A nanobody and its mutants against a SnoaL-like protein

We start with a nanobody that sits against its target, a SnoaL-like domain-containing protein, almost entirely through its CDR3 loop. Every structure and every verdict on binding here comes from prediction, not measurement.

The target: MGTILKENAVSFLQLVASGNVREAYQRYAGPNFRHHNPFFRGDAHSLMLAMEENAAKNPHKILEVKRAIEEGNIVAVHSHVKQNQEDLGGAVVHIFRFHNDQIVELWDVGQPIPADSPNENGMF

The starting nanobody: QLQLVESGGGLVQAGGSMRLSCAASGTIAFMGVGWHRQAPGKQRELVAKIEGGSTYYDDSVKGRFTISRDNTKNTVYLQMNSLKVEDTAVYYCAAQVFALLWIDYWGQGTQVTVSS

Here is the predicted structure of the unmutated complex.
């Protein structure tokens, strides 16, 4: 029951990371999907186009899901994302709100992984 | 859509100095911003990067190049001193932003030519 929303959130992210951006949106994005990333218009289409263009330029992105947390119709996915194997990448959290098993809202927060950090525990 | 414009390139004699500028059309204060270069026949390589309070330099430029950021002007600089013929390349500014996944933006490049 609760695992289906987590599975959908993770599957969406994996499809986007593999360059299958239109498929990810087609399968999981609701008709009124909006997001809160401050660098893009808040509609689903603008973000999809940007991700598709970037996937074409960076065909070897890596997404490693560390954990996912579900509360009601909200799913938070904590991941390590990289543009390629050599990239240190970033620690990111995607927060999805679902309606009828489709994504209708997205918040994303990311932090680059520094090459030199005083924290011996790393970012994960 | 973030745009990056490099300036400051040109011809310089070996041993000379040059400063490159990368002007952004929006805030880059919280982004990783770096300079890459591509010499003829070679792959593009990261030269220097600034993210938060941290800087990175490729071993070939340590001690000669300095990256800095002016957030009030949305501009990143690369100060290049003690230039060598081997530093000849097109220099590109790149910014990385998180949007769903990492997205990078690239400038069009500025040519730096170091003559002996």

Numbering runs sequentially along each chain, and mutations are always in the binder. The binder's Leu100 and Leu101 reach a hydrophobic pocket lined by target Phe12, Val16, Ala17, Leu47 and Met51. Binder Phe98 and Trp102 lie against the target's strands, while the loop's Ile103 and Asp104 meet a helix at target Asn54. This is our first baseline, and only a predicted gain replaces it.

We begin with L101E, at a leucine touching target Val16, Ala17, Met51 and Val81. Computed binding goes down sharply. The mutant cannot be placed reliably on the target, plausibly because burying a charge among these nonpolar groups is costly.

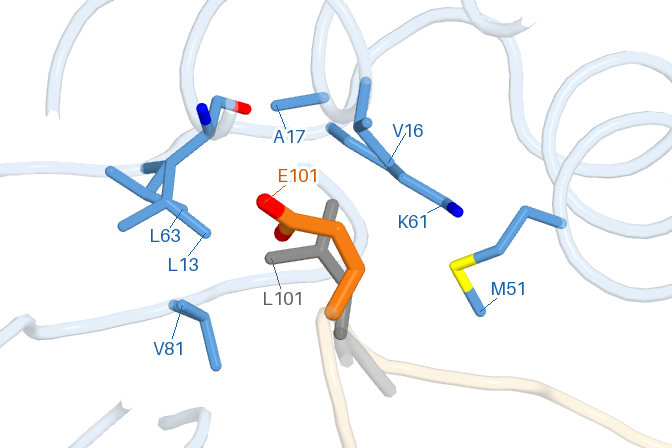
L101E near target Val16, Ala17 and Met51, with the old side chain gray, the new one orange and target residues blue. These views use one predicted model apiece and draw its polar contacts as dashes; the text goes by what most predictions agree on, which may be fewer bonds.

Q96L changes a CDR3 glutamine with no consistent target contact. The mutant is predicted to bind better and becomes the baseline. The leucine has no steady partner either, but binder Trp102 gains contact with target Val92 and a hydrogen bond to the backbone of target Val81. The benefit may come through the loop's shape.

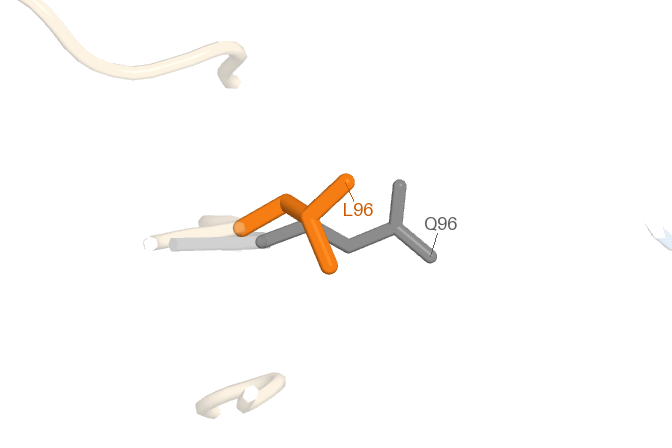
Q96L, with no target residue close enough to draw.

W102Q replaces a tryptophan spread across target Val81, Gln83, Gly90, Val92 and Gly110 through Pro112. Computed binding goes up, and we keep the mutation. Glutamine stays against Val81 and Gln83, hydrogen-bonding to the latter's backbone. Binder Phe98 now reaches target Gly90, Gln111 and Pro112, suggesting that the tryptophan was crowding it.

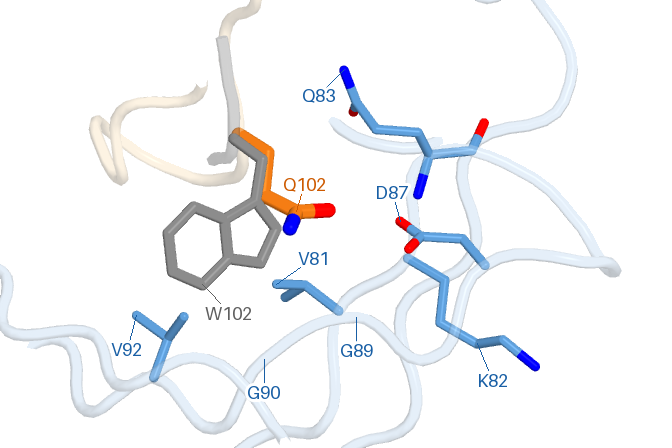
W102Q beside target Val81, Gln83, Gly90 and Val92.

Over in CDR1, M31A trims a methionine resting on target Phe39. Predicted affinity is higher, so the baseline now carries Q96L, W102Q and M31A. Alanine gives up that contact, and binder Gln1 meets target Ala50. The contacts offer no clear explanation for the gain.

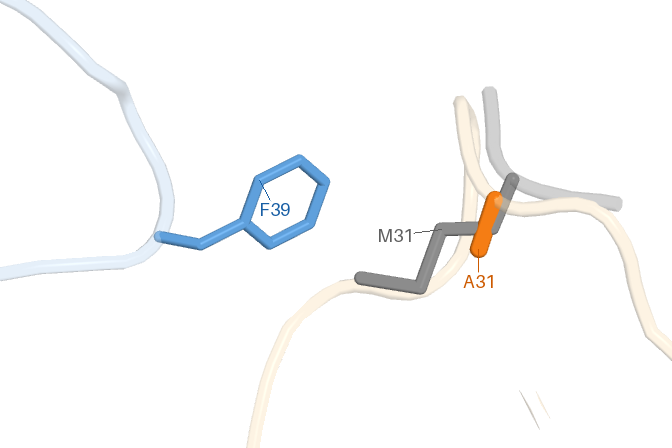
M31A next to target Phe39.

L101S takes us back to the leucine, now against target Val16, Ala17 and Met51. The result is a large predicted loss. Serine touches only target Val81, and is probably too small and polar to fill the pocket.

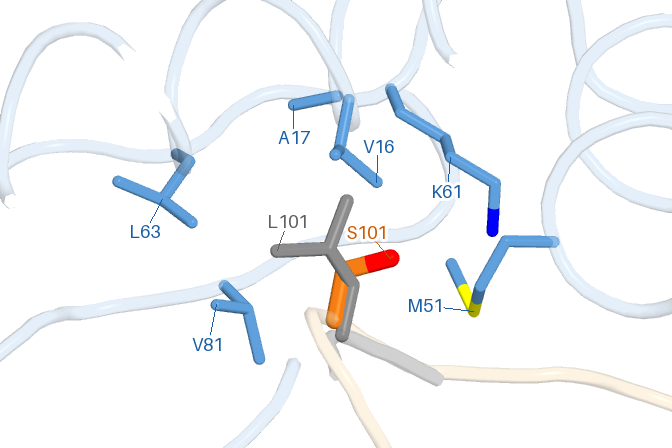
L101S among target Val16, Ala17, Met51 and Val81.

L96H alters a leucine that, in this baseline, leans on target Gln83. The mutant is predicted to bind far worse. Histidine makes no lasting target contact, and its polar ring may support the loop less well.

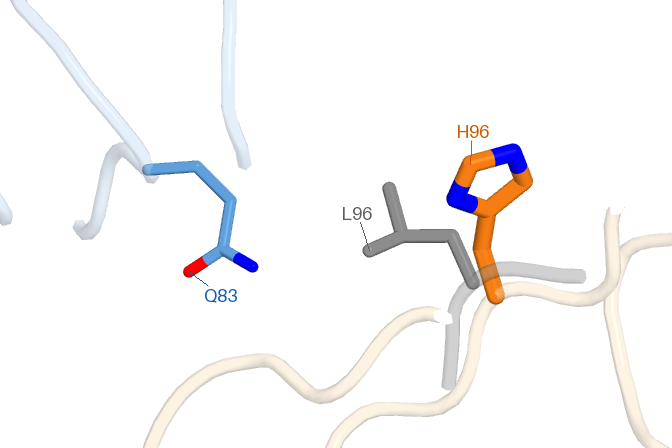
L96H near target Gln83.

L101Q offers target Val16, Ala17 and Met51 an amide in place of leucine. Predicted affinity is much lower. Glutamine still reaches Ala17 and Met51, adds target Leu63 and hydrogen-bonds to the backbone of target Leu13, but it leaves Val16. Taken with glutamate and serine, this suggests that the pocket needs nonpolar character as well as bulk.

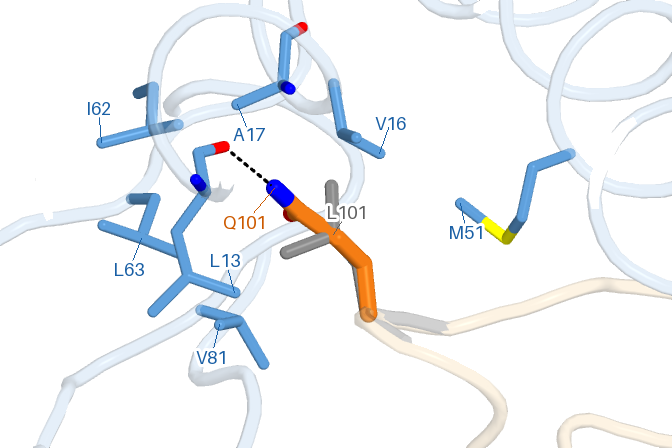
L101Q with target Leu13, Val16, Ala17, Met51 and Leu63.

I103H changes the isoleucine nestled among target Phe40, Ala50, Met51 and Asn54. Computed binding goes down steeply. Histidine touches the same residues, so the contacts alone do not explain it. A flat, polar ring may simply match this largely greasy patch poorly.

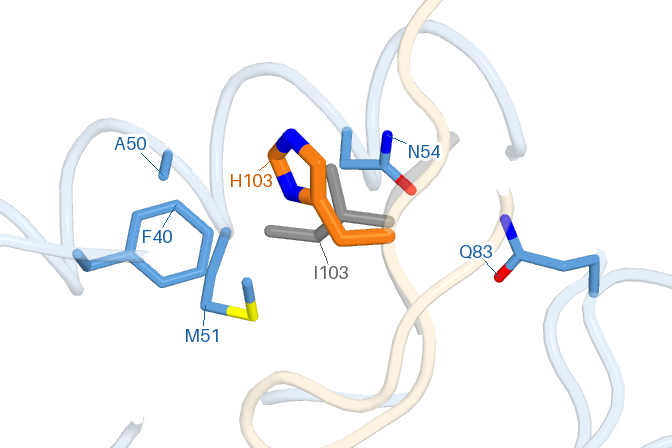
I103H against target Phe40, Ala50, Met51 and Asn54.

D104E lengthens an aspartate whose side chain hydrogen-bonds to target Asn54, Asn58 and Gln83. We see a predicted loss. The backbone bond to Asn54 survives, but the new side chain bonds only to Asn58. With the charge unchanged, the likely issue is reach.

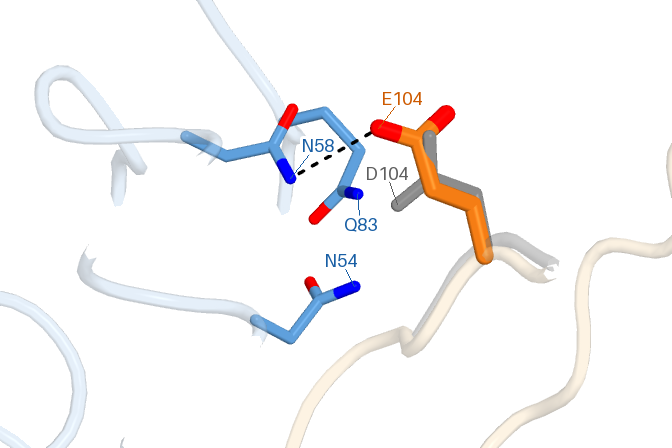
D104E beside target Asn54, Asn58 and Gln83.

L96T puts threonine where leucine touches target Gln83. Predicted affinity is far lower. That contact disappears, and binder Gln102 and Ile103 lose target Val81 and Ala50, respectively. Like glutamine and histidine here, threonine is more polar than leucine and may hold the loop less favorably.

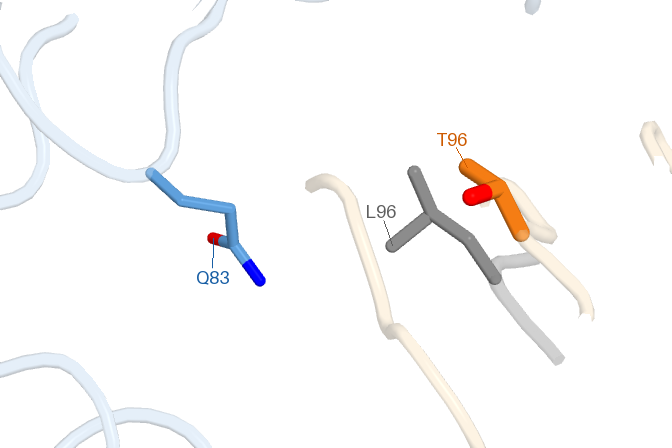
L96T near target Gln83.

Q102W restores tryptophan in place of the glutamine lying on target Val81 and Gln83. This mutant is predicted to bind much worse. The ring regains its broad footprint, while binder Leu96 loses Gln83 and binder Phe98 loses target Gly90. A residue can apparently touch more of the target at its neighbors' expense.

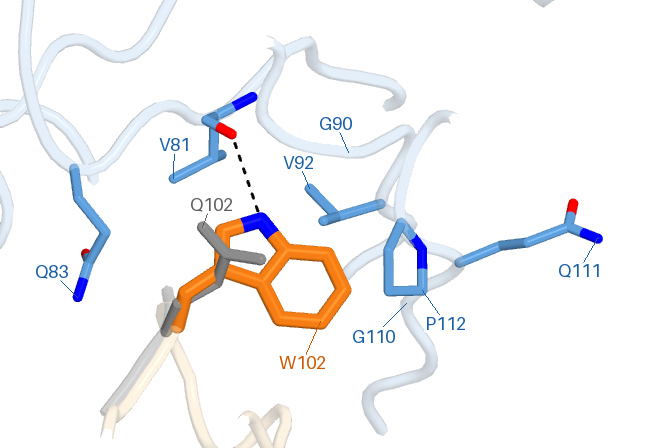
Q102W with target Val81, Gln83, Gly90 and Pro112.

I103S shrinks the side chain that meets target Phe40, Ala50, Met51 and Asn54. The predicted loss is large. Serine retains only Asn54, presumably leaving the hydrophobic part of the patch uncovered.

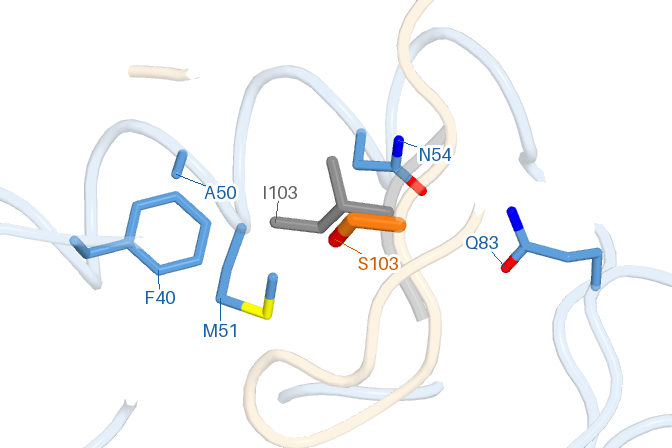
I103S near target Phe40, Ala50, Met51 and Asn54.

I103Y gives that same patch a tyrosine instead of isoleucine. Computed binding goes down, though less than with histidine or serine. Tyrosine keeps target Phe40, Ala50 and Asn54 and hydrogen-bonds to target Glu53, but it loses Met51, and binder Asp104 loses its backbone bond to Asn54. A compact aliphatic shape seems to fit best.

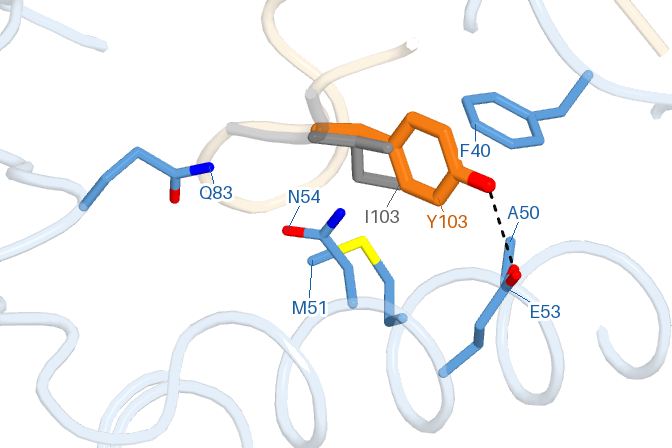
I103Y with target Phe40, Met51, Glu53 and Asn54.

D104S removes the carboxylate bonded to target Asn54, Asn58 and Gln83. Predicted affinity is lower. Serine holds Asn54 and Gln83 but misses Asn58, the partner that glutamate's side chain keeps. Aspartate appears to have the geometry to engage them all together.

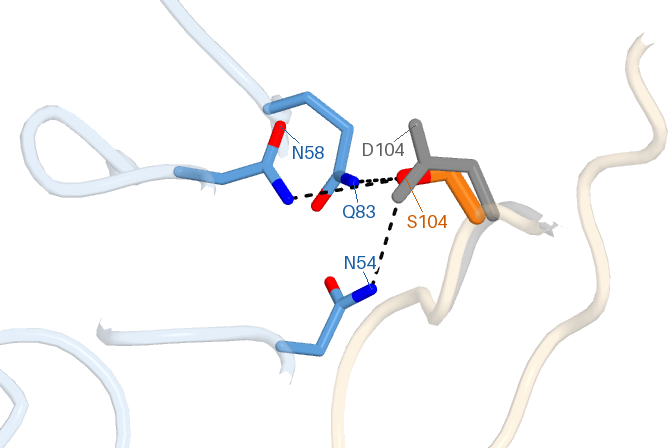
D104S beside target Asn54, Asn58 and Gln83.

L100H changes a leucine surrounded by target Phe12, Tyr25, Leu47 and Met51, its backbone bonded to target His94 and Asp108. The mutant is predicted to bind far worse. Histidine preserves the backbone bonds and hydrogen-bonds to Tyr25, while binder Leu101 loses Met51. The new bond probably cannot repay the cost of burying a polar ring.

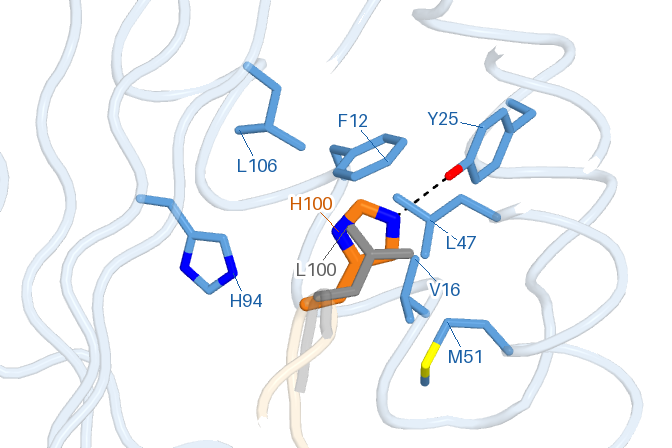
L100H among target Phe12, Tyr25, Leu47 and Met51.

F98L replaces the ring lying along target Gly90, Gly110, Gln111 and Pro112. This brings a predicted loss. Leucine keeps the backbone bond to target Asn37 and the Gly110 contact, but trades the others for target Val92 and Val109. Glycines leave the backbone exposed, and a flat ring likely covers that surface better.

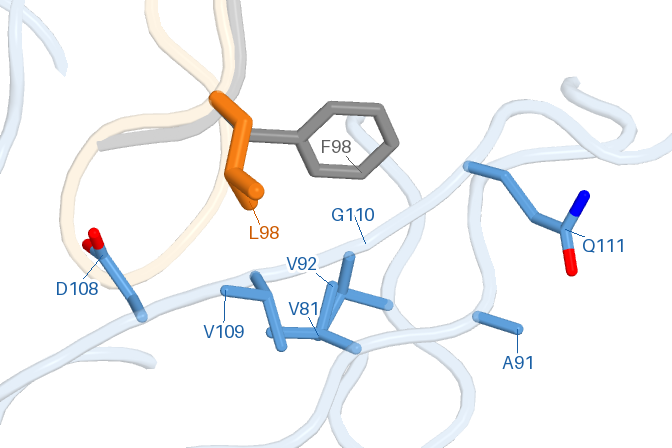
F98L against target Val92, Val109, Gly110 and Gln111.

V97I adds a carbon to the valine touching target Phe39. Computed binding is essentially unchanged, and the baseline keeps valine. Isoleucine touches the same residue, so the extra bulk seems tolerated without adding anything.

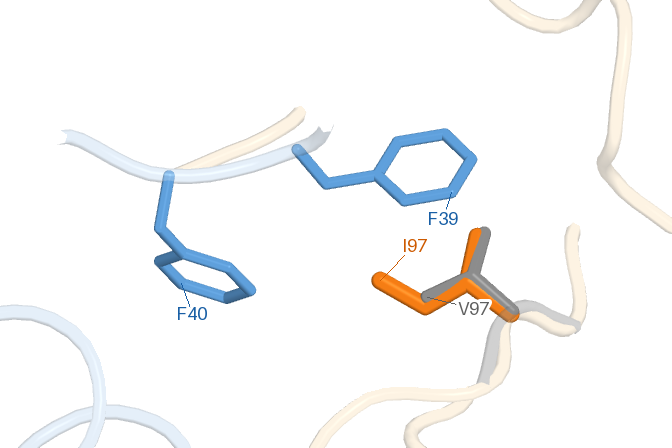
V97I next to target Phe39 and Phe40.

F98T puts a small polar residue in place of the ring on target Gly90 and Gly110 through Pro112. Predicted affinity is much lower. Threonine keeps the backbone bond to target Asn37 and touches target Val92, Asp108 and Gly110. It offers even less nonpolar surface than leucine, which may explain the larger loss.

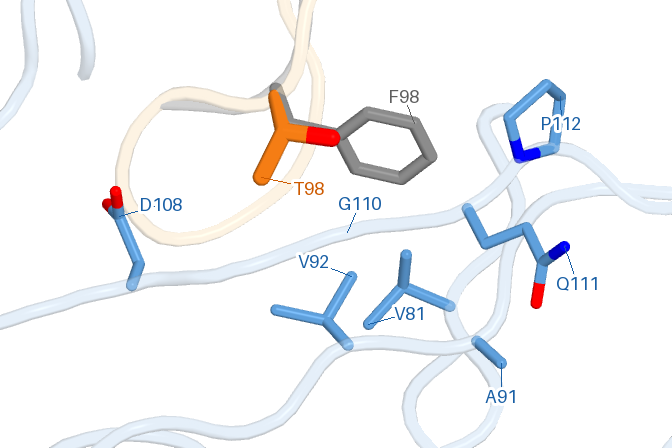
F98T with target Val92, Asp108, Gly110 and Pro112.

The best design of the series carries M31A, Q96L and W102Q. It is predicted to bind far better than the start, and its interface is modelled with confidence.

Its sequence: QLQLVESGGGLVQAGGSMRLSCAASGTIAFAGVGWHRQAPGKQRELVAKIEGGSTYYDDSVKGRFTISRDNTKNTVYLQMNSLKVEDTAVYYCAALVFALLQIDYWGQGTQVTVSS

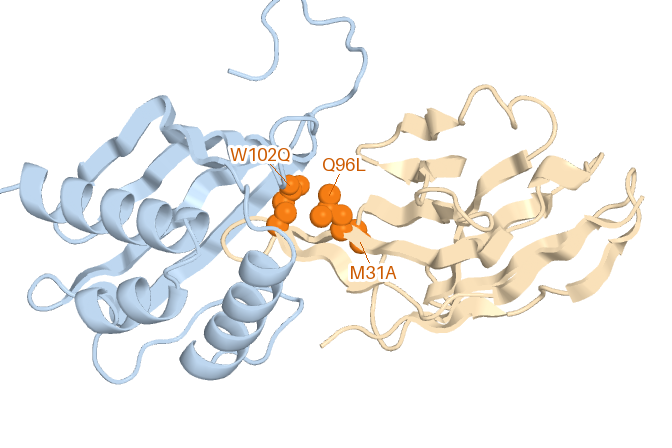
The whole final complex, target pale blue and binder pale orange, with the side chains changed by M31A, Q96L and W102Q as orange spheres.

So what does this target want? The predictions favor a CDR3 with an aliphatic core: Leu100 and Leu101 in the pocket, and Ile103 against target Phe40 and Met51. Around that core, they favor an aromatic ring at binder position 98 to cover the strands, and aspartate at 104 to bridge target Asn54, Asn58 and Gln83. In the binder's supporting positions, they prefer leucine at 96, glutamine over tryptophan at 102 and alanine over methionine at 31, while 97 accepts valine or isoleucine. They argue against crowding the loop at 102, shrinking the ring at 98, and putting polar side chains at 96, 100, 101 or 103, even where a new hydrogen bond forms.